# A nanobody against a MoaD/ThiS family protein

The target was a MoaD/ThiS family protein from Thermoprotei: MVVVKVFGYIADIVGWDEKSVDVKGEAELRELLESIVEQEKLVRIIELIGKGQAKILVNGVEASLSTIMQQGDEVAIIPLPSGG

The starting binder was this nanobody: QVQLVESGGGLVQAGGSLRLSCAASGRGASSYNMGWFRQAPGKERESVAAISSRGHLTHYADSVKGRFTISRDNSKNTVYLQMNSLKPEDTAVYYCAAYRGNLQDVNEEDAYWGQGTQVTVSS

This is the structural model for those sequences.
């Protein structure tokens, strides 16, 4: 399974702080997020990433929405530090 | 405009296996997430297993993990539930559902539902 964790105000946007998804094929990160985040909220998160106000990490490394997920991956969606 | 027809239910002894099928028809049937739900007498309907429209993502209720496998064949617009190691607690009417959006948080009012197929597991 893949575990998705969301942090800070992003958890308030999506309404949860952790979910798990089983991967059975060549699932992209976008497809995985679409399965657990409502469309309007995902659009908001993508906009935050484009503005440099959030990032997505896969196993601690910044990743794109086209990243292919593997069993055991951990996804984190974090607000970018503002100096603290 | 999606119609769903379940089949494959029946009576089986505990420890046995059944394979449920859900044939989908109608415009755009392959673009929906598909899921299996079940309802035992006097209980609320519960999610059992779900599979994304492209088949790459699945989700299972904890009570069926390792025993049930969901799959789909989009060339036939059909979803399957392989049920192994059946227990009397699995006795229920099993429903196929087609829906958009979250794989795990289904808005049942926006989903298409089949008629259900009875699964009875004797001890």
């Amino acid at each position: 399974m893949v575990v998705v964790k969301v942090f800070g105000y992003i958890a308030d946007i999506v309404g949860w702080d952790e979910k798990s998804v089983d991967v059975k094929g060549e699932a992209e990160l976008r497809e995985l997020l679409e399965s657990i985040v409502e469309q309007e909220k995902l659009v908001r998160i993508i906009e935050l990433i484009g503005k440099g106000q959030a990032k997505i990490l896969v196993n601690g490394v910044e990743a794109s929405l086209s990243t292919i997920m593997q069993q055991g991956d951990e996804v984190a969606i974090i607000p970018l530090p503002s100096g603290g | 405009q999606v119609q769903l027809v379940e089949s494959g239910g029946g009576l089986v002894q505990a420890g046995g296996s059944l394979r449920l099928s859900c044939a989908a028809s109608g415009r755009g049937a392959s673009s929906y997430n598909m899921g299996w739900f079940r309802q035992a007498p006097g209980k609320e309907r519960e999610s059992v297993a779900a599979i994304s429209s492209r088949g790459h993502l699945t989700h299972y209720a904890d009570s069926v993990k390792g025993r049930f496998t969901i799959s789909r064949d989009n060339s036939k617009n059909t979803v399957y539930l392989q049920m192994n190691s059946l227990k009397p607690e699995d006795t229920a009417v099993y429903y196929c559902a087609a829906y958009r959006g979250n794989l795990q948080d289904v808005n049942e009012e926006d989903a298409y539902w089949g008629q259900g197929t009875q699964v009875t597991v004797s001890s």

The site comprised a target strand (K19 to V23), a loop (K24 to A27), a helical face (E31 to I36) and the following V37 and E38. Numbering runs sequentially along each chain, not by an antibody scheme. All structures and binding effects here were computed, and none were measured.

## CDR3 and CDR2

The starting nanobody had no reliably modelled position on the target, so its residues had no contacts to describe. The first candidate carried G101K, in CDR3, and came out behind in the prediction. Its placement remained uncertain, leaving no structural explanation.

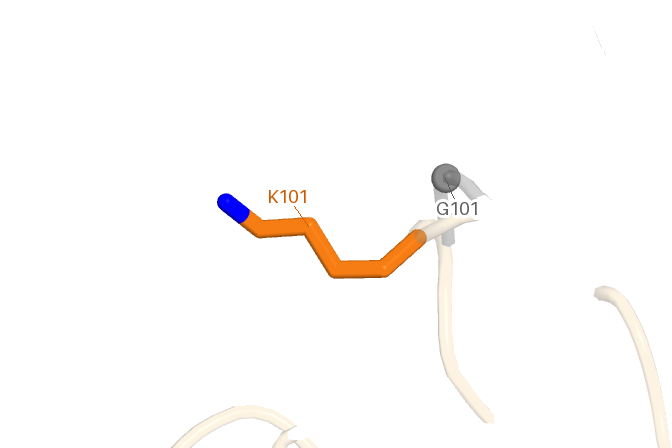
G101K, with no target residue near enough to draw; close-ups show the old side chain in gray, the new in orange and target residues in blue. Throughout, dashed lines are the polar contacts of just the one model drawn; only those that persist from model to model count as bonds in the text.

D105R reversed a charge farther along CDR3. It was predicted to impair binding, again without a dependable pose.

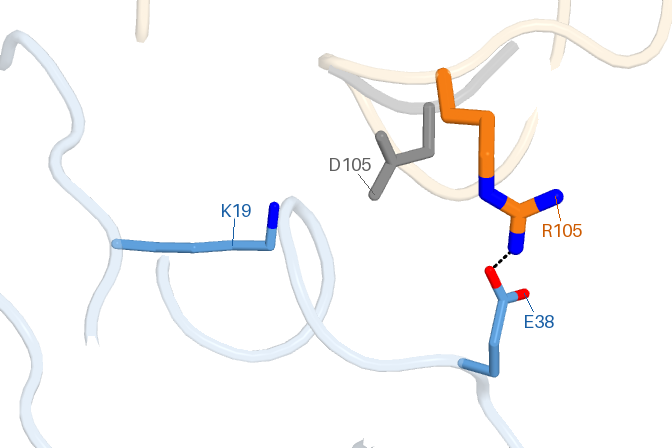
D105R, with target K19 and E38.

S52R put a long, positive side chain into CDR2. The result was a predicted loss, and the docking stayed unresolved.

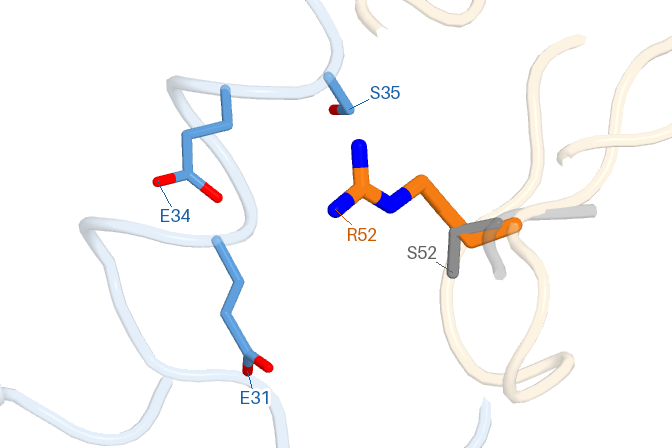
S52R, with target E31, E34 and S35.

Q104G removed a CDR3 side chain. This was computed to be unfavorable, with no contacts reliable enough to say why. The starting design remained the running best.

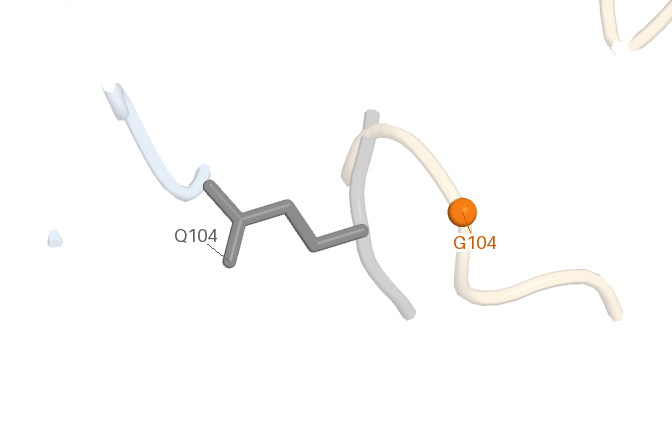
Q104G, with the old binder laid onto the new pose and no target residue within drawing range.

T58A trimmed a threonine in CDR2. It was predicted to improve binding greatly and became the running best. A credible pose emerged, with A58 hydrogen-bonding backbone to backbone with target D22 and lying against K24. The smaller side chain may have let the two main chains approach closely enough to pair.

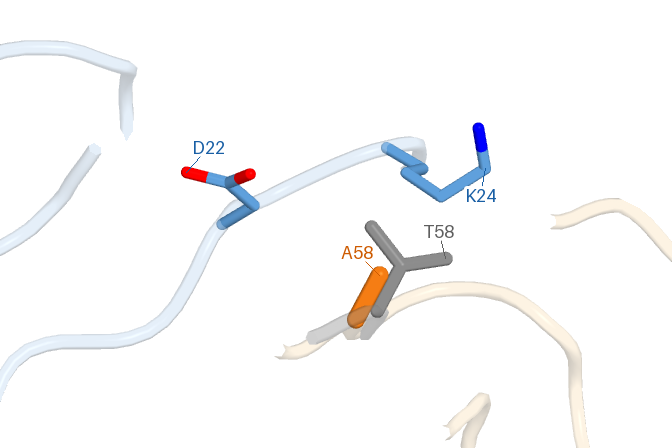
T58A, with target D22 and K24.

## Along the helix and its flanking loops

N102T changed a CDR3 asparagine that touched target I36 and hydrogen-bonded to its backbone. It brought a predicted gain and was kept. Threonine gave up that bond but nestled against S35, I36, V37 and E38. Elsewhere, binder H56 gained packing with target E31, while binder Q104 lost its contact with I36. The compact, branched side chain probably suited the end of the helix better.

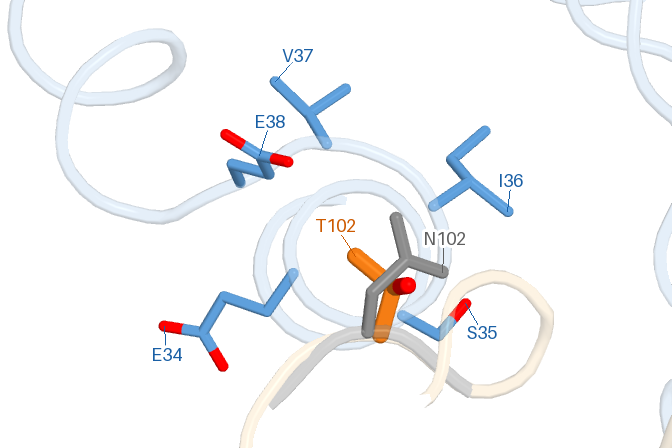
N102T, with target residues E34 through E38.

S52R/H56S altered two CDR2 positions. S52 had only grazed target E31. H56 had paired its backbone with K24 and G25, rested against G25, E26, A27 and E31, and hydrogen-bonded to E31 and the E26 backbone.

The pair was predicted to destabilize the complex and was dropped. R52 formed a salt bridge with E34 and touched S35. S56 kept the backbone pairing and the bond to E31, but packed only against G25. The lost packing may have outweighed the salt bridge, although other contacts shifted too and the replacements' effects could not be separated.

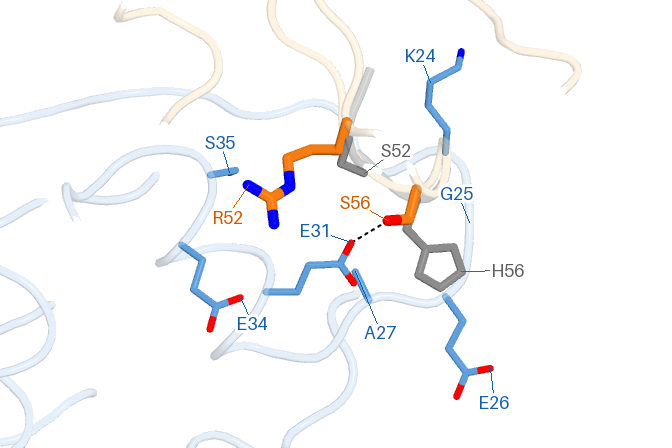
S52R/H56S, with target K24 through A27, E31, E34 and S35.

L57Y enlarged a CDR2 leucine that sat between the target's strand and helix, against V21, V23, A27, E31 and L32. It came out far behind in the prediction. Tyrosine kept those neighbors and added hydrogen bonds to the backbones of A27 and E28, but binder H56 lost its backbone bond to G25. The ring may have been too bulky for this largely nonpolar hollow, disturbing the pairing next door.

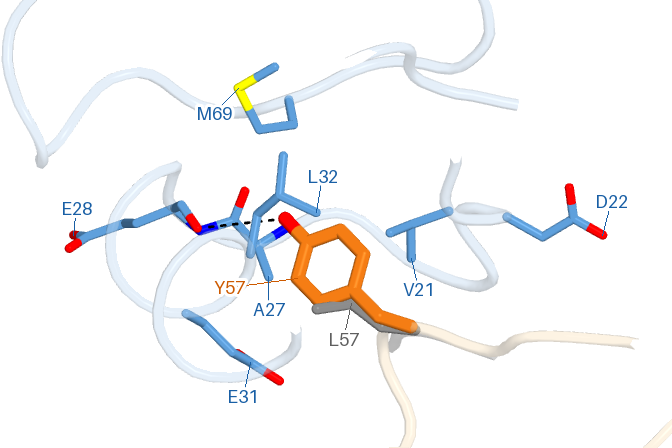
L57Y, with target residues including V21, A27, E28, E31 and L32.

## Strand and helix contacts from both loops

D105H replaced a CDR3 aspartate that formed a salt bridge with target K19. It was computed to be unfavorable. Histidine found no lasting partner, and binder Q104 lost its hydrogen bond to the backbone of target S20. A negative charge probably helped hold this part of the loop near the strand.

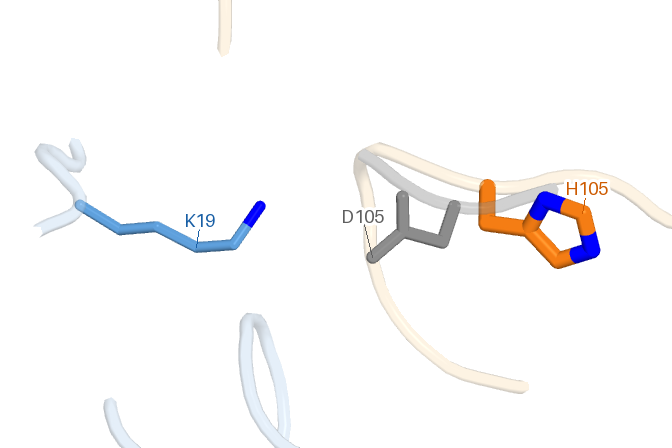
D105H, with target K19.

L57G removed the side chain that lay against target V21, V23, A27, E31 and L32. The predicted loss was large. The nanobody could no longer be placed reliably, suggesting that the leucine anchored it by filling the hollow.

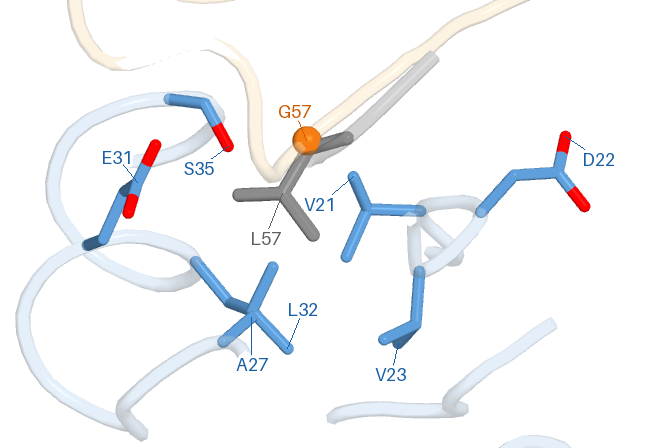
L57G, with target residues including V21, V23, A27, E31 and L32.

L103F changed a CDR3 leucine that leaned on target S35 and shared a backbone hydrogen bond with it. This was predicted to impair binding severely. Phenylalanine preserved both interactions, but binder H56 lost its hold on target E31, and binder Q104 its bond to S20. The local contacts did not explain the loss, though the ring may have nudged both loops out of place.

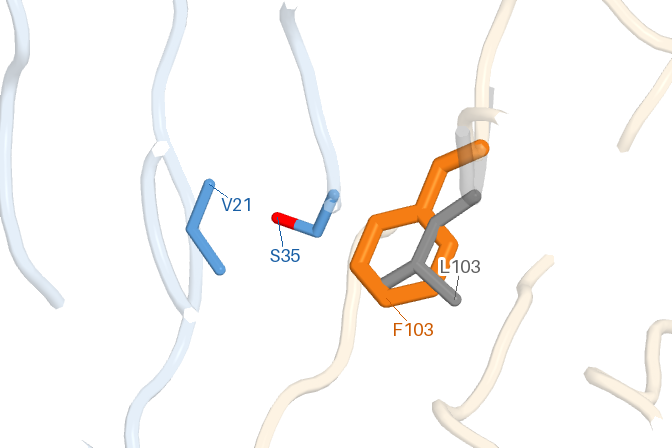
L103F, with target V21 and S35.

R54Y exchanged a CDR2 arginine that was salt-bridged to target E31. It came out behind in the prediction. Tyrosine merely brushed E31, and the missing charge pair was the likely cost. The running best still carried only T58A/N102T.

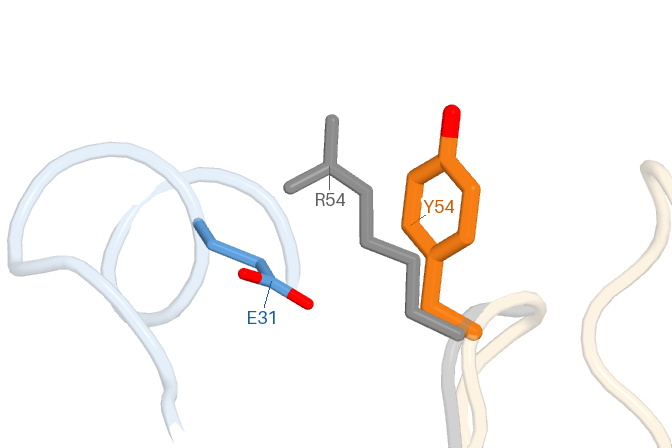
R54Y, with target E31.

## Around target K19 and the K24 loop

S31T/Q104T combined replacements in CDR1 and CDR3. S31 had no persistent target contact, while Q104 hydrogen-bonded to the backbone of target S20.

The candidate was predicted to stabilize the complex and became the running best. T31 stayed out of contact, whereas T104 packed against K19 and hydrogen-bonded to it. Binder D105 now lay near the like-charged target E38, and binder H56 lost its packing with E26 and A27 and its bond to E31. The K19 contact was a plausible source of the gain, but neither replacement was tested alone.

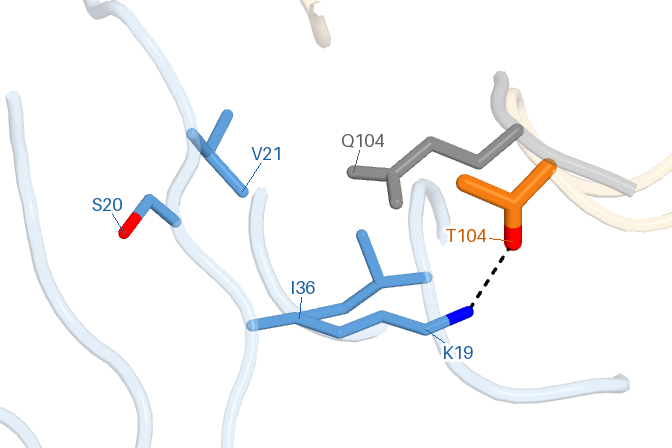
Q104T, with target K19, S20, V21 and I36.

D105E lengthened the aspartate that now sat near target E38. Predicted binding was essentially unchanged, so D105 stayed. Glutamate reached K19 and formed a salt bridge, perhaps offset by the cost of ordering a longer side chain.

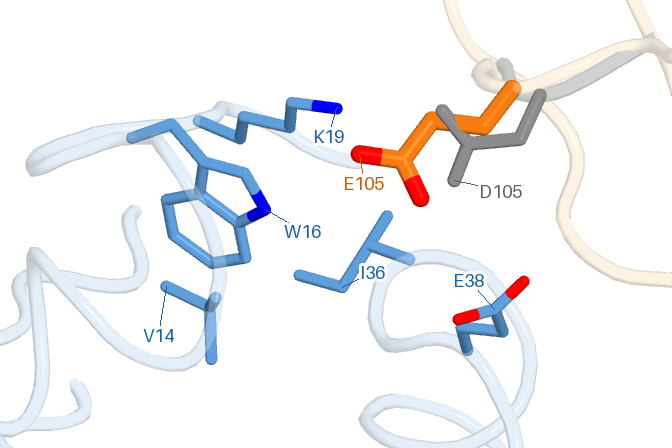
D105E, with target residues including K19, I36 and E38.

L57R substituted a charged residue for the leucine against target V21, V23, A27, E31 and L32. It was computed to be strongly unfavorable, and no trustworthy pose remained. Despite the nearby E31, the hollow probably could not accommodate so long and polar a side chain.

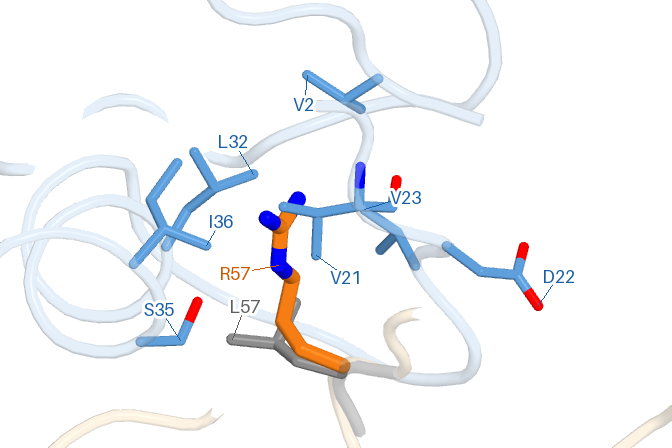
L57R laid onto the earlier design's pose, with target residues including V21, V23, L32 and S35.

H56V changed a histidine that by now paired its backbone with target K24 and G25, touched G25 and hydrogen-bonded to the E26 backbone. It was predicted to improve binding and was kept. Valine lost the E26 bond but retained the rest. Its preference for an extended backbone may have supported the pairing; the contacts alone did not explain the gain.

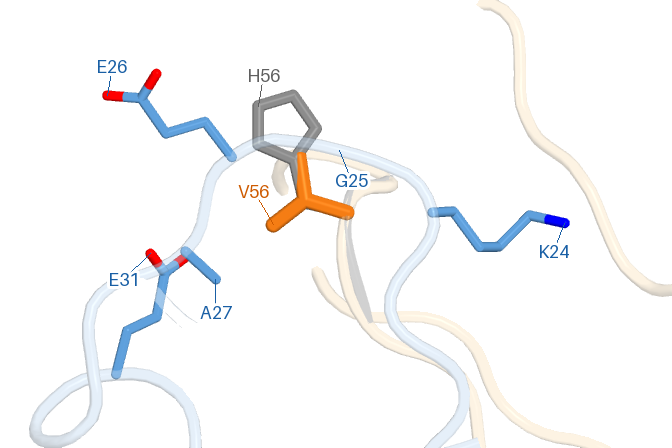
H56V, with target K24 through A27 and E31.

## What the target wanted from a binder

The best design overall carried S31T/H56V/T58A/N102T/Q104T. It had a confidently modelled interface and came out far ahead of the start in the prediction.

Its sequence was: QVQLVESGGGLVQAGGSLRLSCAASGRGASTYNMGWFRQAPGKERESVAAISSRGVLAHYADSVKGRFTISRDNSKNTVYLQMNSLKPEDTAVYYCAAYRGTLTDVNEEDAYWGQGTQVTVSS

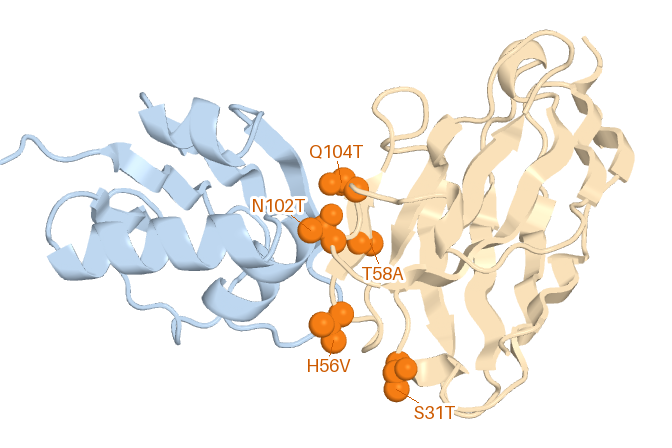
The whole final complex, with the target in pale blue, the binder in pale orange and side chains differing from the start as orange spheres.

The predictions favored a CDR2 that paired its backbone with target D22, K24 and G25, using alanine at binder position 58 and valine at 56. Between them, leucine at 57 filled the hollow lined by V21, V23, A27 and L32, while arginine at 54 met the charge of E31. Binder I51 and the framework residues Y60 and I70 added contacts with target K24 and D22.

In CDR3, the predictions favored threonine at 102 against the helix end and leucine at 103 against S35. Threonine at 104 met K19, although its benefit was seen only together with S31T. Position 105 did about equally well with either acidic residue.

The replacements to avoid, on these predictions, were above all glycine, tyrosine or arginine at 57 and phenylalanine at 103, followed by loss of the charge at 54 or 105. Close fit appeared to matter more than extra polar bonds, since several candidates gained a hydrogen bond or salt bridge without any predicted improvement in binding.